Designing a minibinder against an HsdR N-terminal domain protein

A tryptophan on a helix stood out in a site otherwise made of strands and loops. It belonged to the target, a type I restriction enzyme HsdR N-terminal domain-containing protein from Flavobacteriia bacterium.

Target sequence: MFHKLSFPATELKLQKKEAKIQVFCLIRKKWLNLTPEEWVRQHVIAYLIRSQQIPASRIAVEKSFHYHDRKKRWDIVSYDGHGQPEILVECKAPEVPVTEETLHQISAYQHVVKARKLILTNGIDCLSFDGIRWHRGIESI

Starting binder, 78 residues: NENLSEEQKKLMEDAKELVLFAKEQNVNQFYLESLGVTFYLKPDGSVEVEYEDEEGISEEDKKLIEAMKELFEKERNQ

Predicted complex (target, then binder):
């Protein structure tokens, strides 16, 4: 069962294939079987494009960065007009709690990537960090 | 409706599932790739249809799309 997310009415391309509902990812240019986490990811992508007016060409999915000897994968990364990472997003399934502890753990990566904003969301709750303070709510994206 | 091909019957069944899913999930539009059509679910309960290439759609498929639109409007106004 898929939870109703906290996003505004969202434009998503859906189809049914082989008894499964699929969602079209504008970034990967392909149909994906719908899972709870993918549902959240696609809502965030749609919100970034429509509400934040970020062109799809400046959005990447499942992007990894290296931090010394470690590697961190982000679900969604947006880039500014100069090709630098601007927004980093970690998505969780709706049933997974979003906590300040988790957000604190991922904030350690911000100084290395120098992104303007970090976002942790399960599609119901959202925590974001702008480099100075933490914000709550989907609208903080 | 009376002489729908097996393919058209499958598309109608898929559309029924999609509109119910969209209603439940607060999605205001969805796309049927095989027909090249997007349905917009308006707040007043009406459904609008947008074709990618209307001239490339057969009259039989246009009738199917209109039947889908009417079905979706019924499902939304229950």
């Amino acid at each position: 069962m898929f939870h109703k997310l906290s996003f505004p009415a969202t434009e998503l391309k859906l189809q049914k294939k082989e008894a499964k509902i699929q969602v079209f990812c504008l970034i990967r240019k392909k149909w994906l079987n719908l899972t709870p986490e993918e549902w959240v990811r696609q809502h965030v992508i749609a919100y970034l494009i429509r509400s934040q007016q970020i062109p799809a060409s400046r959005i990447a999915v499942e992007k990894s960065f290296h931090y010394h000897d470690r590697k961190k994968r982000w679900d969604i990364v947006s880039y500014d007009g100069h090709g630098q990472p601007e927004i980093l997003v970690e998505c969780k399934a709706p049933e997974v709690p979003v906590t300040e502890e988790t957000l604190h753990q991922i904030s350690a990566y911000q100084h290395v990537v120098k992104a303007r904003k970090l976002i942790l969301t399960n599609g119901i709750d959202c925590l974001s960090f702008d480099g100075i303070r933490w914000h709550r709510g989907i609208e903080s994206i | 409706n009376e002489n729908l091909s097996e393919e058209q019957k499958k598309l109608m069944e898929d559309a029924k599932e999609l509109v119910l899913f969209a209603k439940e999930q607060n999605v205001n539009q969805f796309y049927l790739e095989s027909l090249g059509v997007t349905f917009y679910l308006k707040p007043d309960g009406s459904v609008e249809v947008e074709y990618e290439d209307e001239e490339g759609i057969s009259e039989e498929d246009k009738k199917l799309i209109e039947a889908m639109k009417e079905l979706f409007e019924k499902e939304r106004n229950q």

All structures and binding effects here were computed, not measured. Each step edited the best design so far, called the parent. Residues are the binder's unless marked as the target's.

Step 1 introduced glutamine 29 to alanine, and the result was a large improvement in predicted binding. The starting binder could not be placed reliably on the target, whereas Ala29, on the first strand, made a backbone hydrogen bond with target Leu14. That bond did not explain why alanine helped. This design became the parent.

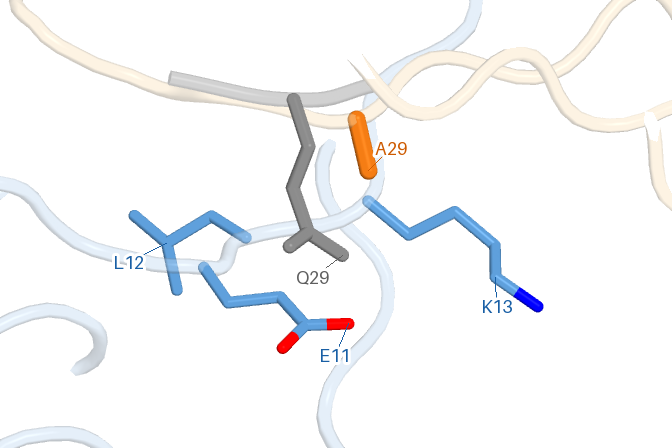
Glutamine 29 to alanine near target Glu11, Leu12 and Lys13, with the old side chain gray, the new one orange and target residues blue. In every panel, a dashed line is a polar contact in that particular model; the description keeps to bonds found in a majority of the models.

In step 2, glutamate 24 to arginine, asparagine 26 to glutamine and tyrosine 31 to glutamate were expected to weaken the complex greatly. No reliable binding arrangement remained. Tyr31 had rested against target Lys13, Gln15 and Trp31, so losing its ring was a plausible cause, though not an isolated one.

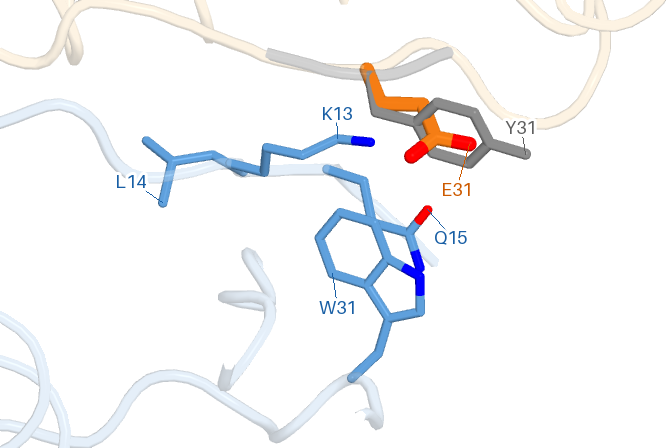
Tyrosine 31 to glutamate, with target Lys13, Gln15 and Trp31.

With leucine 18 to alanine, phenylalanine 21 to tyrosine and glutamate 33 to aspartate applied in step 3, modelled binding was sharply reduced, and the binder's placement became uncertain. On the first helix, Leu18 and Phe21 had both touched target Ile21, and Phe21 also met target Leu14, Leu34 and Trp39. Removing carbon and adding a hydroxyl probably suited this greasy patch poorly.

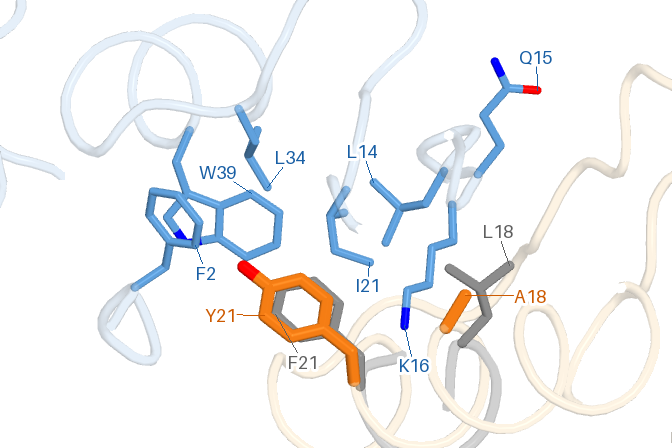
Phenylalanine 21 to tyrosine and leucine 18 to alanine, with target Leu14, Ile21, Leu34 and Trp39.

Step 4 placed glutamate 24 to aspartate, valine 27 to leucine and alanine 29 to lysine in the parent, shifting predicted binding very unfavorably. Loop residue Val27 had touched target Leu12, Leu14 and Trp39, but leucine kept only the tryptophan. Lys29 met target Glu11 and lost the backbone bond to target Leu14, suggesting disturbed strand pairing.

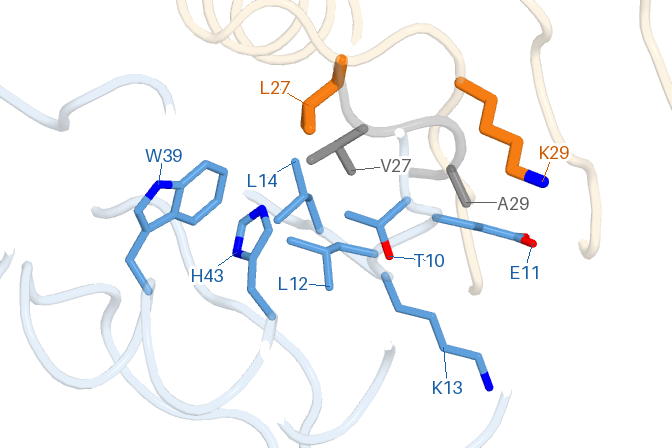
Valine 27 to leucine and alanine 29 to lysine, with target Glu11, Leu14 and Trp39.

Compared with the parent, the step 5 binder carrying asparagine 26 to lysine showed a loss of predicted affinity. Lysine gave up target Ala9 to lie against target Lys4 and hydrogen-bond to the backbone of target Phe7. Bringing like charges together may have outweighed the new bond.

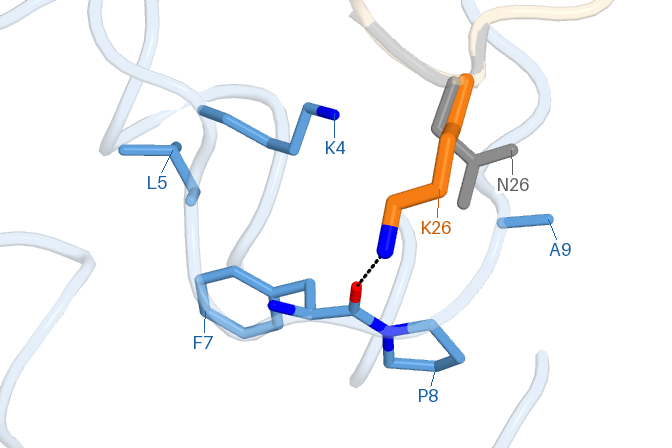
Asparagine 26 to lysine, with target Lys4, Phe7 and Ala9.

In step 6, the expected effect of alanine 29 to glutamine, phenylalanine 30 to leucine and leucine 32 to phenylalanine was much stronger binding. Gln29 added contact with target Lys13 while keeping its backbone bond, Leu30 still touched target Leu14, and position 32 made no lasting contact. The loop lost its backbone bonds to target Thr10, so the contacts hardly explained the gain. All three edits were carried forward.

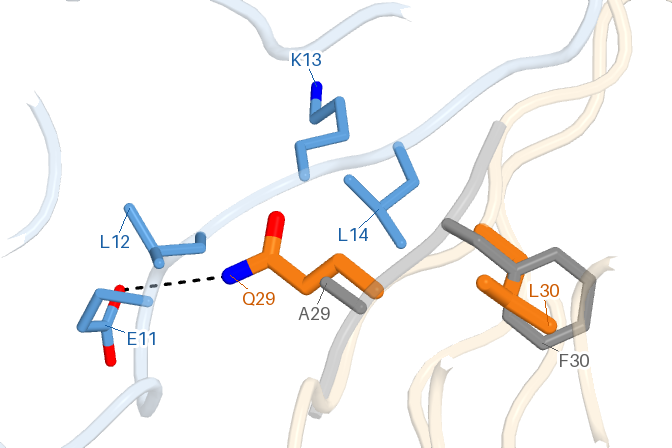
Alanine 29 to glutamine and phenylalanine 30 to leucine, with target Lys13 and Leu14.

Step 7 introduced glutamate 17 to phenylalanine, leucine 30 to valine and tyrosine 31 to valine, and predicted binding declined steeply. Phe17 reached target Ile21 but forfeited a salt bridge to target Lys16. Val31 lost target Gln15 and Trp31, and positions 29 and 31 no longer bonded to the backbone of target Leu14, so the strand had probably loosened.

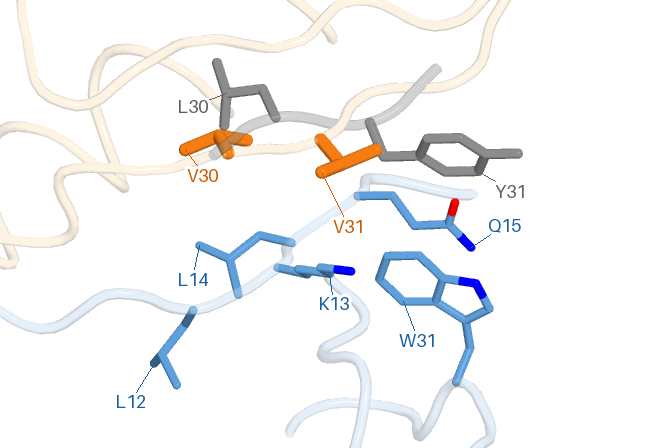
Tyrosine 31 to valine and leucine 30 to valine, with target Leu14, Gln15 and Trp31.

In step 8, glutamine 25 to methionine, asparagine 28 to arginine and glutamine 29 to leucine were expected to strengthen the complex. Gln25 had touched target Trp39 and bonded to the backbone of target Phe2. Methionine traded that bond for packing across target Phe2, His3, Lys4 and Trp39. Leu29 added target Leu12, while Arg28 stayed against target Thr10. Broader nonpolar contact plausibly helped, and this became the parent.

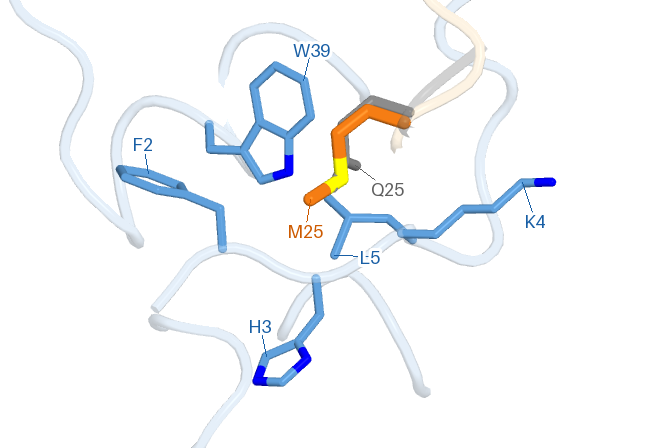
Glutamine 25 to methionine, with target Phe2, His3, Lys4 and Trp39.

With leucine 18 to aspartate, leucine 29 to tyrosine and leucine 30 to phenylalanine applied in step 9, computed binding was greatly reduced. Asp18 left target Gln15 and Ile21 and took over Asp14's salt bridge to target Lys16. Tyr29 lost target Leu12. Phe30 spread over more of the target, but apparently could not compensate.

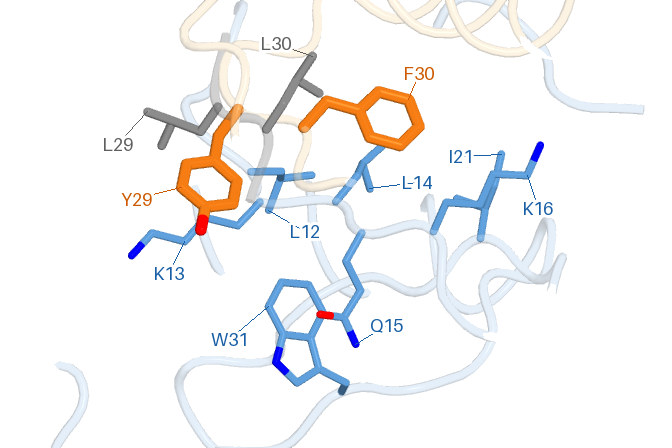
Leucine 29 to tyrosine and leucine 30 to phenylalanine, with target Leu12, Leu14, Lys16 and Ile21.

Step 10 put methionine 25 to isoleucine, asparagine 26 to aspartate and glutamate 33 to phenylalanine into the parent, shifting modelled binding far in the unfavorable direction. Ile25 held only target Trp39, perhaps because the branched chain lacked methionine's reach. Phe21 lost that tryptophan, and Phe33 could not keep the salt bridge to target Lys17.

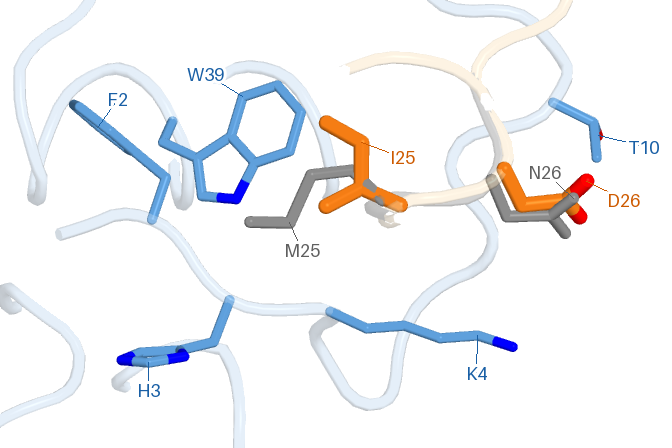
Methionine 25 to isoleucine and asparagine 26 to aspartate, with target Phe2, Lys4, Thr10 and Trp39.

Against the parent, the step 11 binder carrying aspartate 14 to serine, methionine 25 to glycine and leucine 29 to tyrosine showed a large loss of predicted affinity. Ser14 dropped a salt bridge to target Lys16, and Gly25 had no side chain to pack. Those losses seemingly outweighed Tyr29's new hydrogen bonds to target Glu11 and Leu12.

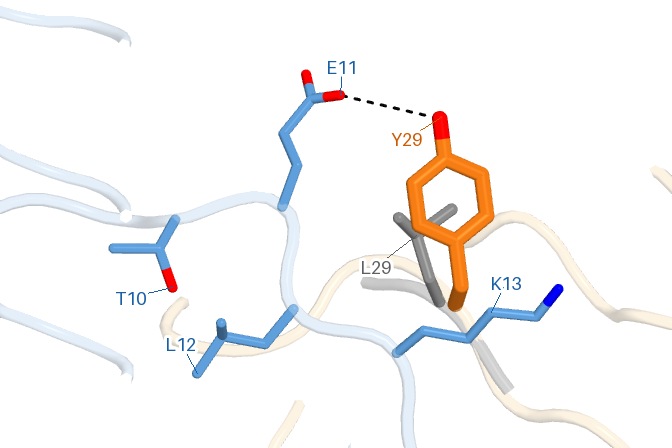
Leucine 29 to tyrosine, with target Glu11, Leu12 and Lys13.

In step 12, the expected effect of glutamate 33 to alanine was binding neither clearly stronger nor weaker. This loop position lost its salt bridge to target Lys17 and only grazed target Gln15. The bridge probably contributed little, as is common for ion pairs exposed to water. The parent was kept.

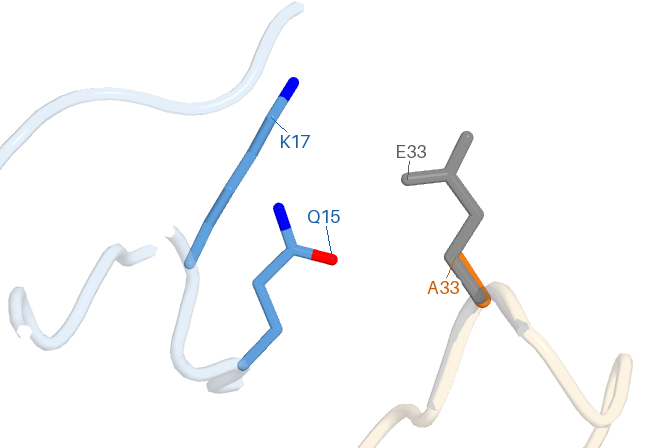
Glutamate 33 to alanine, with target Gln15 and Lys17.

Step 13 introduced glutamate 17 to methionine, leucine 29 to tyrosine and leucine 30 to valine, and predicted binding fell sharply. Met17 gained target Ile21 at the cost of the salt bridge to target Lys16. Tyr29 exchanged target Leu12 for target Glu11, while position 30 still only brushed target Leu14. Either the lost charge or the shifted packing could have been responsible.

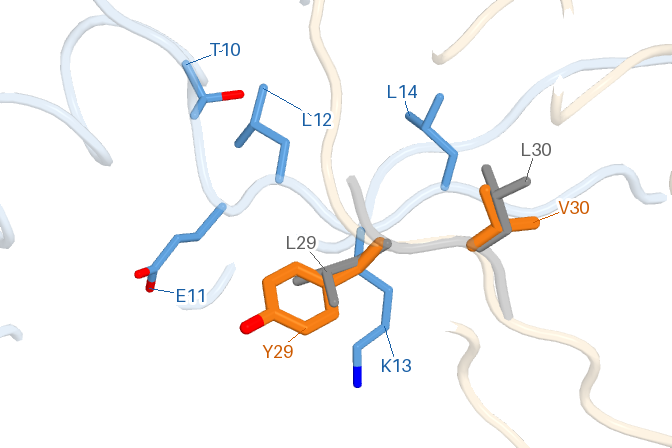
Leucine 29 to tyrosine and leucine 30 to valine, with target Glu11, Leu12 and Leu14.

In step 14, glutamate 17 to tyrosine, leucine 18 to methionine and methionine 25 to lysine were expected to weaken the complex severely. Met18 added target Leu14, but Tyr17 could not form a salt bridge with target Lys16. Lys25 bonded to the backbone of target Phe2 and withdrew from target His3 and Lys4, possibly through charge repulsion.

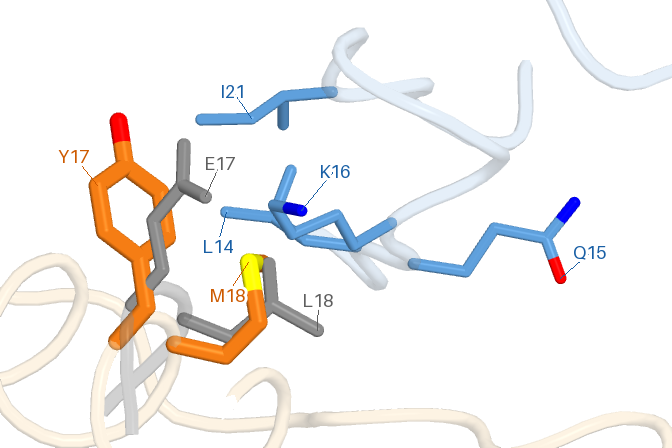
Leucine 18 to methionine and glutamate 17 to tyrosine, with target Leu14, Lys16 and Ile21.

With asparagine 26 to glutamate, valine 27 to isoleucine and leucine 29 to alanine applied in step 15, modelled binding was reduced. Glu26 gained a salt bridge to target Lys4, and Ile27 added target Ala9, Leu12 and Trp39, while Ala29 lost target Leu12. These mostly richer contacts did not explain the decline.

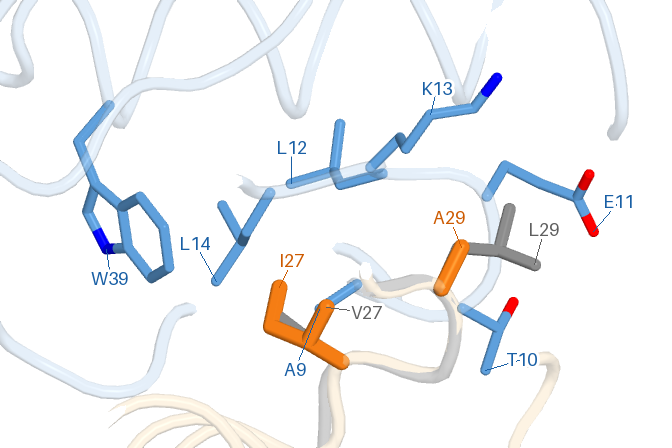
Valine 27 to isoleucine and leucine 29 to alanine, with target Ala9, Leu12, Leu14 and Trp39.

Step 16 placed glutamate 17 to aspartate in the parent and left predicted binding about where it was. The shorter acid stopped packing against target Lys16 but kept the salt bridge, suggesting that charge mattered more than length. The edit was not adopted.

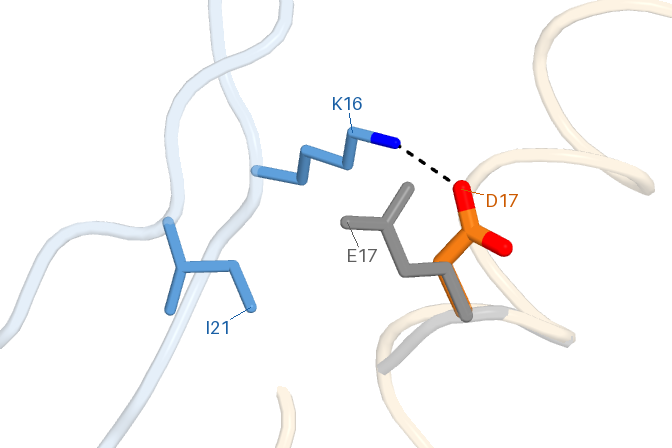
Glutamate 17 to aspartate, with target Lys16 and Ile21.

Compared with the parent, the step 17 binder carrying valine 27 to alanine showed a large loss of computed affinity. Alanine still touched target Leu14, but Phe21 lost target Trp39, Met25 lost target Lys4 and Leu29 lost target Leu12. Valine's branched side chain had probably braced its neighbors.

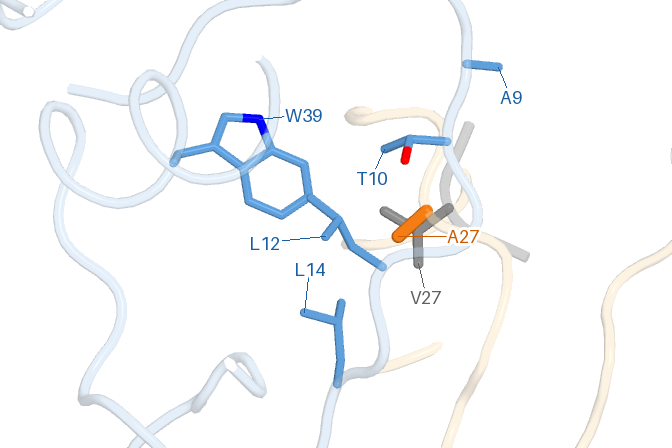
Valine 27 to alanine, with target Leu12, Leu14 and Trp39.

The best design came from step 8 and was predicted to bind far better than the start, with a confidently modelled interface. It differed from the start by Met25, Arg28, Leu29, Leu30 and Phe32.

Final sequence: NENLSEEQKKLMEDAKELVLFAKEMNVRLLYFESLGVTFYLKPDGSVEVEYEDEEGISEEDKKLIEAMKELFEKERNQ

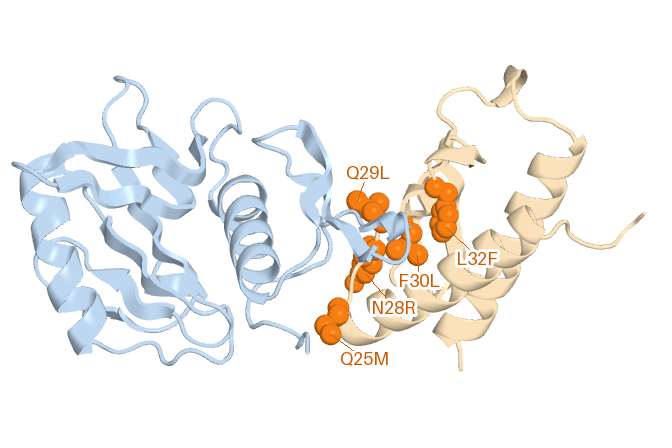
The whole final complex, with the target pale blue, the binder pale orange and side chains that differ from the start as orange spheres.

The predictions favored a strand pairing with the backbone of target Leu14 through positions 29 and 31, with leucine at 29 and a tyrosine ring at 31 against target Trp31. They also favored a nonpolar helix face of Leu18, Phe21 and a long, flexible Met25, covering target Ile21, Trp39 and the target's N-terminus, with valine at 27 alongside. Acids at 14 and 17 suited target Lys16, and either acid served at 17, whereas the one at 33 was dispensable.

The clearest things to avoid were alanine at 27 and lysine at 26, each unfavorable alone. Designs that replaced Leu18, Phe21, Met25 or Tyr31, removed the charge at 14 or 17, or put tyrosine at 29 were also predicted to bind much worse, although those edits were only tried alongside others.